Interviewer: The target is the putative HTH-type transcriptional regulator ywnA from Eubacteriales.

Target sequence: MDTRFSVAVHSLILIAKSDIPLTSEQIAASAGVNPSYVRKILTSLRNAGIISAHRGIRGFRMNSDADTLSLLQIYQEVCEQNLTLFDIHQNPNDQCIVGRHIQQVLGDMFKTLEQEMAMKMQEQTLGDCIDAILMREQKSI

Starting minibinder: SREAMIEFIADMFARKARRKGHEMTAEEIESLRSRLRDEGIEATVKSLGGEAALEKFESNPLAQNFVFEPYLEELRRARGQ

A model of the two together, with the target as the first chain:
Amino acid sequence: MDTRFSVAVHSLILIAKSDIPLTSEQIAASAGVNPSYVRKILTSLRNAGIISAHRGIRGFRMNSDADTLSLLQIYQEVCEQNLTLFDIHQNPNDQCIVGRHIQQVLGDMFKTLEQEMAMKMQEQTLGDCIDAILMREQKSI
Amino acid sequence: SREAMIEFIADMFARKARRKGHEMTAEEIESLRSRLRDEGIEATVKSLGGEAALEKFESNPLAQNFVFEPYLEELRRARGQ
Repeated sequence: MDTRFSVAVHSLILIAKSDIPLTSEQIAASAGVNPSYVRKILTSLRNAGIISAHRGIRGFRMNSDADTLSLLQIYQEVCEQNLTLFDIHQNPNDQCIVGRHIQQVLGDMFKTLEQEMAMKMQEQTLGDCIDAILMREQKSI
Repeated sequence: SREAMIEFIADMFARKARRKGHEMTAEEIESLRSRLRDEGIEATVKSLGGEAALEKFESNPLAQNFVFEPYLEELRRARGQ
């Protein structure tokens, strides 16, 4: 189970909503994860220019506009790869009509599905996630 | 309160529209508030995104954007865009 993306989104929502810089310890307490795990994720986000840390001030601030920061961008920076949903078996028997063609057929189909998912993730922003959380909280009050 | 939710939804749609290059006017925002108030939040959501969006609208950003997109089309159409 790879929780890097979801913890990154959780962390960014906290940082974006905060009036003061937040430390990895404060973020880890909210996310219910180890602070060193959060620190690695925050390092990736800082290296990408999404958040910043300033000399002499503990914690992180947003360095990117939450309303334009896409979920795809967050995923790519934290997971360091393009979106890939499925692996394909590599040694099918090519003496069978199915075995001869299965890799190309599934490969084309999987690539199309991954591209559509990436397009949807590109359309969704951190701001959209913040809005959904705030709407749910508004309902519960 | 219901009025607070109406204000929240209208503000959220205005921010979404701005991200799409469509700065809503005060009149457009008030028209949306009136629609939410007079027709109801559920009826407005259903008319824009259908039954499927209604159950998820309050917590799922995908459903919120799915409801917003037809609304943006209405705005563009009203301005001749």

All structures and outcomes here are computed predictions, untested by experiment.

How does the first candidate, Met5His/Asn65Leu, fare?

Designer: Predicted binding is greatly reduced. In the starting binder, Met5 in helix 1 rests against target Met135, Gln138 and Lys139, while Asn65 in helix 5 hydrogen bonds to target Gln124 and Asp128. The candidate has no reliable placement. Histidine is more polar than methionine, and leucine's side chain cannot hydrogen bond, so either could be responsible.

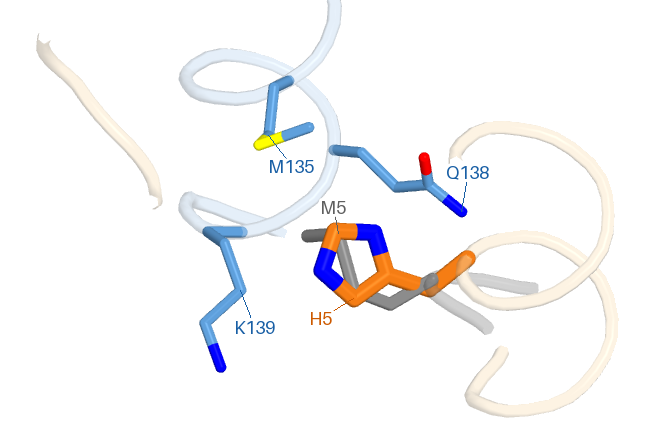
Met5His is shown near target Met135, Gln138 and Lys139, with the old side chain gray, the new one orange and target residues blue. The close-ups each come from a single predicted structure, whose polar contacts are dashed; some don't hold up in repeat predictions, and the text doesn't count them.

Interviewer: What about Arg15Lys, in helix 1?

Designer: It comes out far behind in the prediction. Binder Arg15 forms a salt bridge with target Asp131, and with lysine the binding mode becomes uncertain. The charge is the same, so arginine's longer reach or its broad, hydrogen-bonding guanidinium group probably matters.

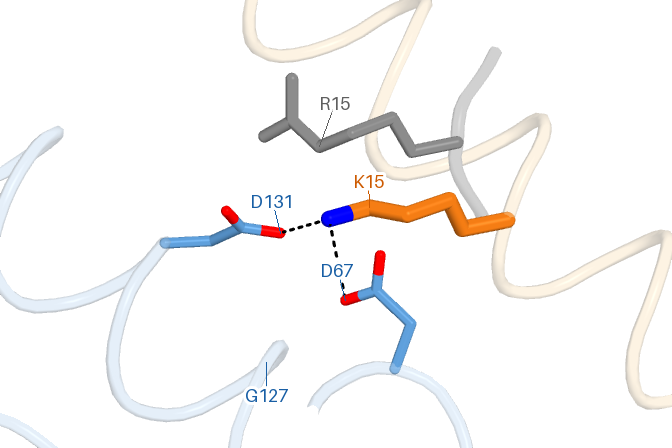
Arg15Lys is shown with target Asp67 and Asp131.

Interviewer: And Ala10Leu/Glu58Phe?

Designer: That pair underperforms in silico. Binder position 10, in helix 1, has no consistent target contact before or after. In a binder loop, Phe58 keeps the glutamate's packing against target Met135 and Lys139, loses its salt bridge to Lys139, and adds a backbone hydrogen bond to target Arg136. Binder Glu42 now pairs with Lys139. These contacts don't explain the decline.

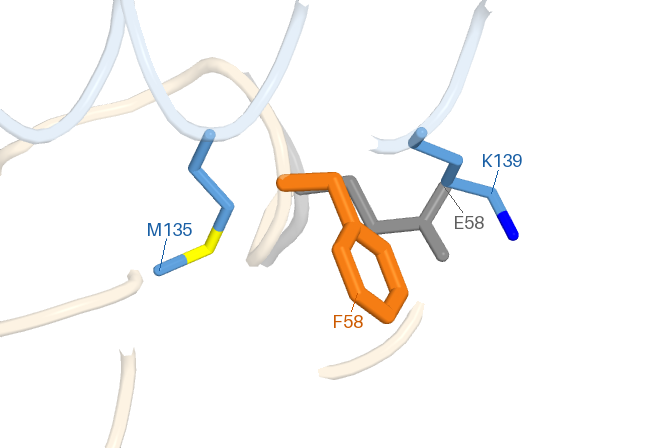
Glu58Phe appears beside target Met135 and Lys139.

Interviewer: What happens with Phe8Ser/Asn65Ser?

Designer: It is computed to be strongly unfavorable. Phe8, in binder helix 1, covers target Asp131, Leu134 and Met135. Serine offers little nonpolar surface there, and at binder position 65 it may fall short of asparagine's partners. With no dependable pose, both explanations are guesses.

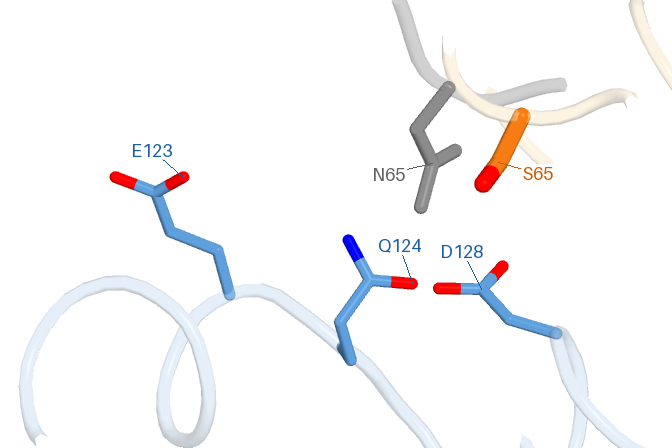
Asn65Ser is overlaid on the earlier pose, near target Gln124 and Asp128.

Interviewer: How about Met5Thr/Phe8Tyr?

Designer: Predicted binding drops sharply, and the new contacts are uncertain. Both original residues lie against the patch around target Met135. Threonine shortens one side chain and suits a helix less well, while tyrosine adds a hydroxyl that may be costly to bury.

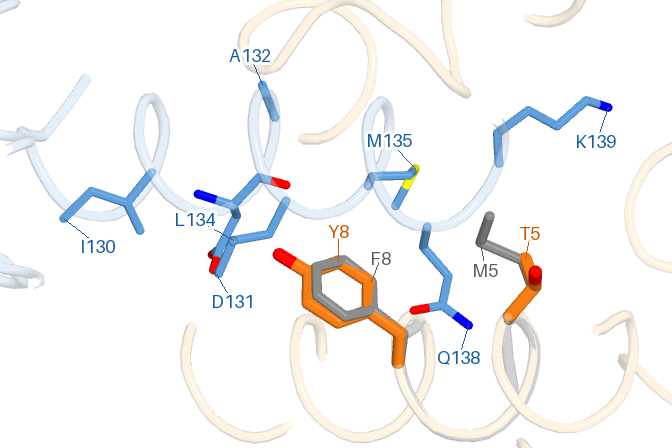
Met5Thr/Phe8Tyr is laid onto the earlier pose, by target Leu134, Met135 and Gln138.

Interviewer: What does Phe8Ile/Gln64Ala do?

Designer: It comes out behind in the prediction, without a trustworthy pose. Binder Phe8 and Gln64 both touch target Met135, and Gln64 also reaches target Ala132 from helix 5. Isoleucine is hydrophobic but lacks the flat ring, and alanine is short, so packing may thin at either site.

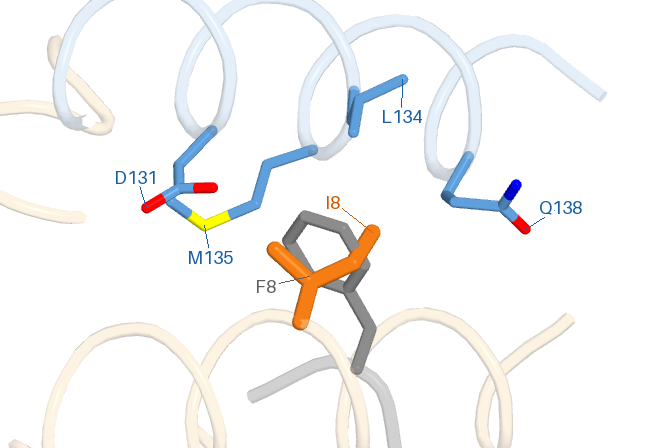
Phe8Ile is drawn with target Asp131, Leu134 and Met135.

Interviewer: And Ser59Asp, in the loop?

Designer: Predicted binding is reduced. Binder Ser59 touches target Arg136 and hydrogen bonds to it. Aspartate could in principle make a salt bridge, but no clear binding mode emerges. Its charge may be awkward beside binder Glu58, or its geometry may not suit the arginine.

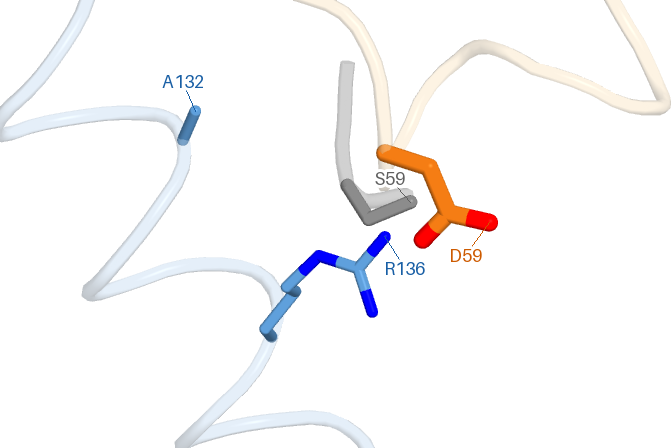
Ser59Asp appears with target Ala132 and Arg136.

Interviewer: Where does Met12Asn/Asn65Asp land?

Designer: Far behind the starting design in the prediction, with its placement unresolved. Binder Met12, in helix 1, lies against target Asp131 and Met135, packing that asparagine may not replace. Aspartate at binder position 65 would also put a negative charge near target Asp128, formerly a hydrogen bond partner.

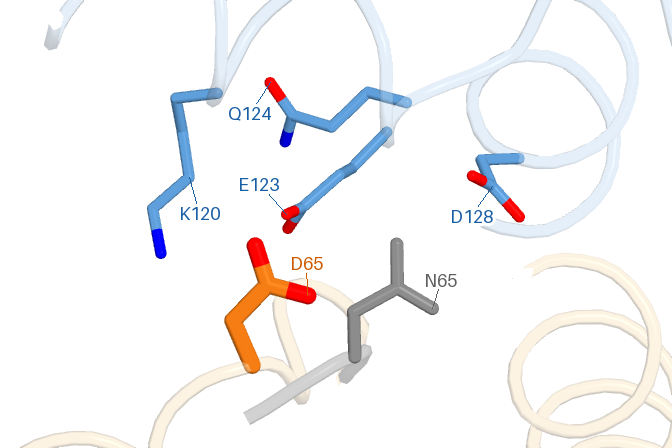
Asn65Asp is shown among target Glu123, Gln124 and Asp128.

Interviewer: What about Asn65Thr/Pro70Arg, both in helix 5?

Designer: Predicted binding is greatly improved, making this the best design so far, and both substitutions carry forward. Binder Thr65 keeps the hydrogen bond to target Gln124 but not the one to Asp128, and binder Ser59 loses its hydrogen bond to target Arg136. Neither proline nor arginine at position 70 touches the target consistently, so the contacts don't account for the gain. Removing a proline may steady the helix, but neither substitution is tested alone.

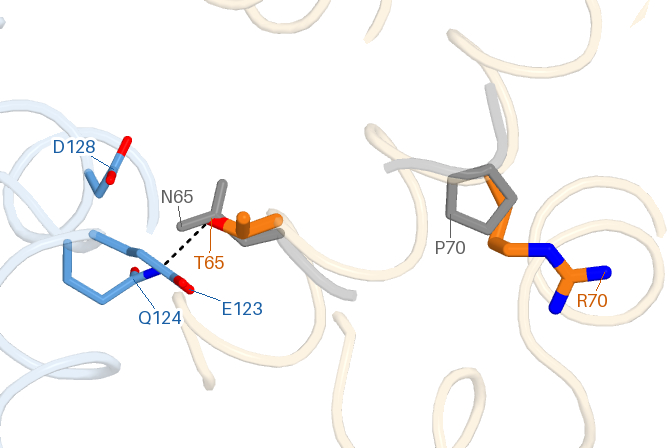
Asn65Thr/Pro70Arg is drawn with target Glu123, Gln124 and Asp128.

Interviewer: On that background, how does Gln64Leu do?

Designer: It underperforms badly in silico. Binder Gln64 sits against target Ala132 and Met135, whereas the leucine candidate cannot be placed reliably. Although those neighbors are nonpolar, the site may need glutamine's slimmer shape or polar tip.

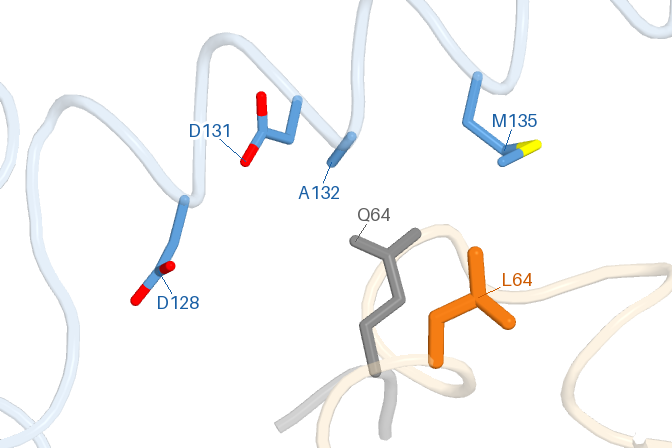
Gln64Leu appears near target Ala132 and Met135.

Interviewer: And Met12Arg?

Designer: That is computed to be highly unfavorable. Binder Arg12 gains salt bridges to target Asp128 and Asp131 but gives up methionine's contact with target Met135. Binder Arg19 also loses its bridge to Asp128, and binder Glu58 its packing on Met135. The new charge pairs apparently cannot repay the lost packing, and may compete with an existing pair.

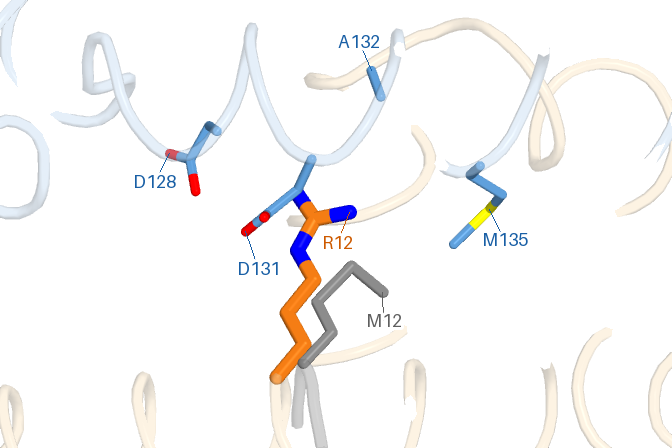
Met12Arg is shown with target Asp128, Asp131 and Met135.

Interviewer: What comes of Arg15Glu/Gln64Ser?

Designer: Predicted binding falls steeply, leaving no credible pose. Reversing the charge at binder position 15 probably turns attraction to target Asp131 into repulsion. Serine may also be too short to reach target Ala132 and Met135 as glutamine does.

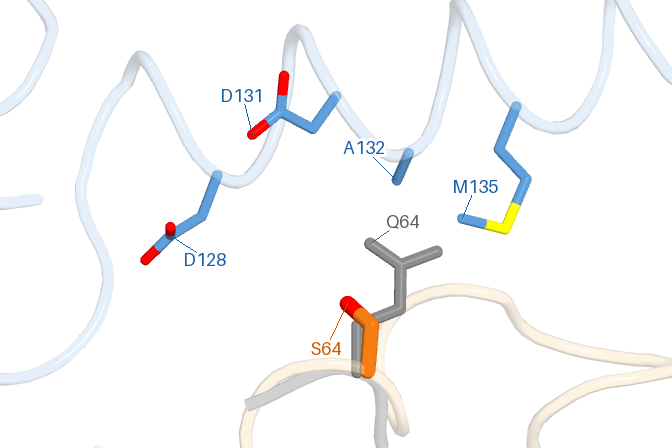
Gln64Ser is superimposed on the earlier pose, near target Ala132 and Met135.

Interviewer: How does Arg19Gln/Glu58Lys compare?

Designer: It trails the best design so far in the prediction. In binder helix 1, Gln19 still touches target Asp67 but lacks arginine's salt bridges to Asp67 and Asp128. Binder Lys58 still touches target Lys139, but loses the bridge to it and the contact with target Met135. Binder Met5 loses contact with Lys139 too. Poorer charge pairing is a plausible cause.

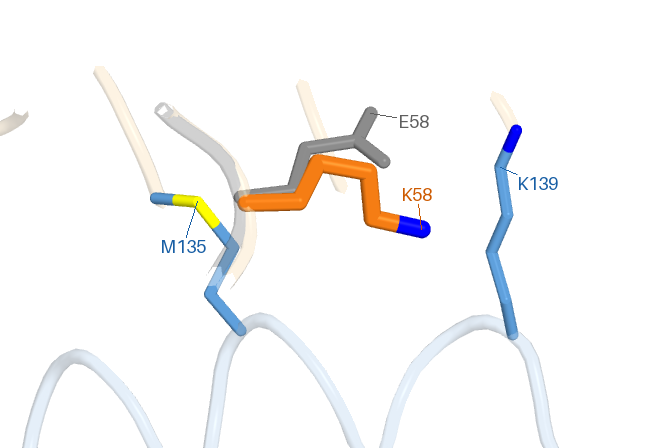
Glu58Lys is drawn beside target Met135 and Lys139.

Interviewer: And Met12Leu/Leu62Asp?

Designer: The candidate underperforms by a wide margin in silico, and its contacts are unresolved. Branched leucine may not follow methionine's path across target Asp131 and Met135. In binder helix 5, Leu62 leans on target Gln124, and aspartate would bring negative charge toward an already acidic stretch.

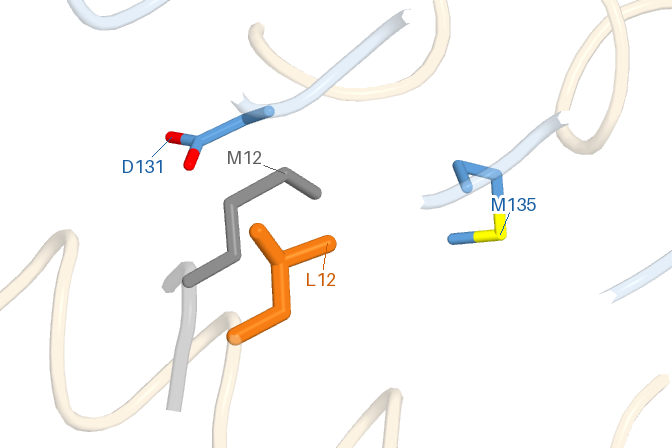
Met12Leu appears with target Asp131 and Met135.

Interviewer: What does Glu58Phe do by itself?

Designer: It comes out ahead in the prediction and joins the best design so far. Binder Phe58 gives up the salt bridge to target Lys139 but still lies against Met135 and Lys139. Its ring may cover the methionine and the lysine's carbon chain better. The earlier setback with Ala10Leu/Glu58Phe could therefore reflect either the leucine or the absence of Asn65Thr/Pro70Arg.

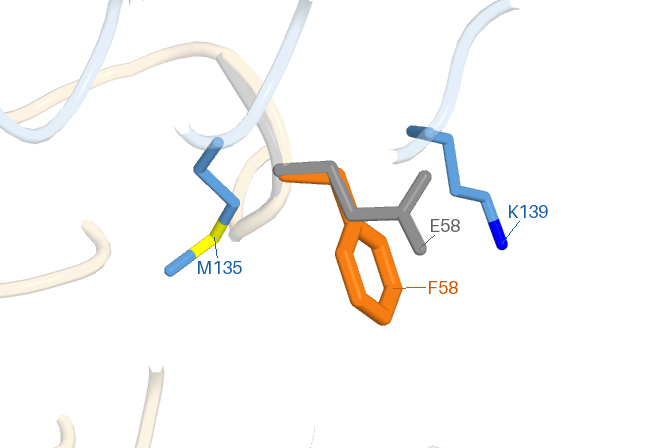
Glu58Phe is shown next to target Met135 and Lys139.

Interviewer: And Met12Asn by itself?

Designer: Predicted binding is much reduced, with no convincing pose. A short polar amide probably cannot replace binder Met12 against target Asp131 and Met135. Together with the arginine and leucine candidates, this suggests a need for a flexible, unbranched, nonpolar side chain.

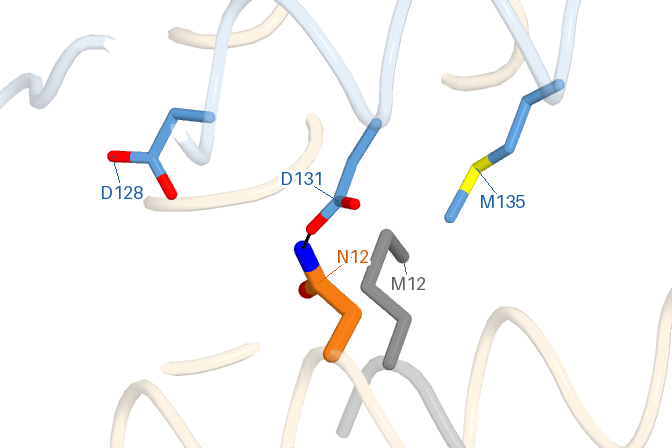
Met12Asn is drawn with target Asp128, Asp131 and Met135.

Interviewer: How about Ser59Trp?

Designer: Predicted binding is essentially unchanged, so serine stays. Either side chain rests against target Arg136. This loop position seems to have room for bulk, though the larger ring finds no additional partner.

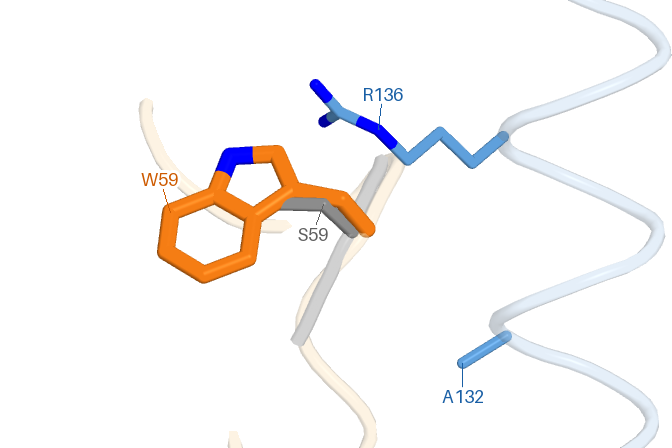
Ser59Trp appears beside target Ala132 and Arg136.

Interviewer: What happens with Arg15Gln/Leu62Asp?

Designer: It is computed to be very unfavorable, and the binder's position becomes uncertain. Neutral glutamine cannot reproduce arginine's salt bridge to target Asp131, and aspartate replaces leucine's nonpolar surface next to target Gln124. Their separate effects are unknown.

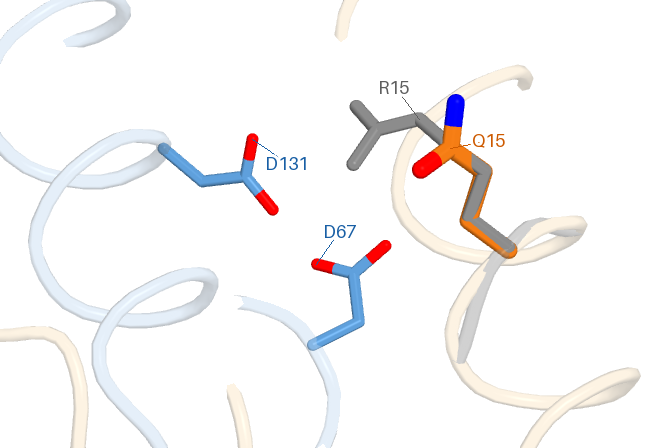
Arg15Gln is overlaid on the earlier pose, with target Asp67 and Asp131.

Interviewer: Which design is best overall?

Designer: The one carrying Glu58Phe/Asn65Thr/Pro70Arg. It far outperforms the starting design in silico, and its interface is predicted with confidence.

Final sequence: SREAMIEFIADMFARKARRKGHEMTAEEIESLRSRLRDEGIEATVKSLGGEAALEKFFSNPLAQTFVFERYLEELRRARGQ

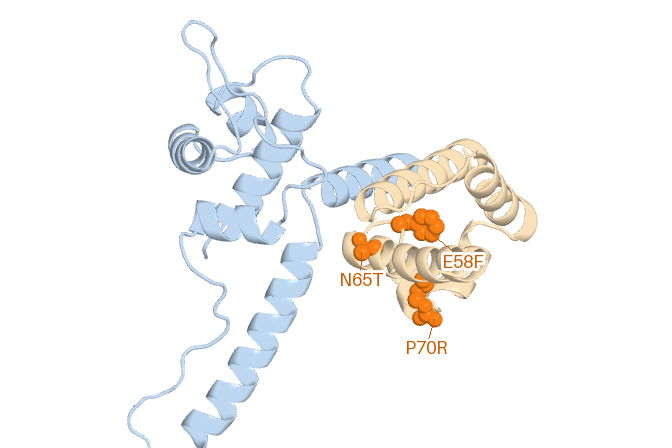
The whole final complex shows the target in pale blue and the binder in pale orange, with the Glu58Phe/Asn65Thr/Pro70Arg side chains as orange spheres.

Interviewer: What does this target want from a binder?

Designer: The predictions favor close packing around target Met135, supplied by binder Met5, Phe8, Met12, Phe57, Phe58 and Gln64. Shape appears to matter as well as hydrophobicity. Single substitutions support methionine at 12, phenylalanine at 58 and glutamine at 64, while the case for Met5 and Phe8 rests on paired changes.

Beside that patch, they favor long, positive side chains facing the target's acids. In the final model, binder Arg15 pairs with target Asp131, binder Lys16 and Arg19 with target Asp128, and binder Lys20 with target Glu123. Binder Glu42 meets target Lys139. Along binder helix 5, the favored design has Leu62 against target Gln124, Thr65 hydrogen bonding to it, and arginine replacing proline at 70.

The predictions argue against replacing binder Arg15, even with lysine, against polar or charged residues at 12, and against aspartate at 59. Aspartate at 62 or 65 is also suspect, though seen only in pairs. They give no support to adding salt bridges at the expense of the packing around target Met135.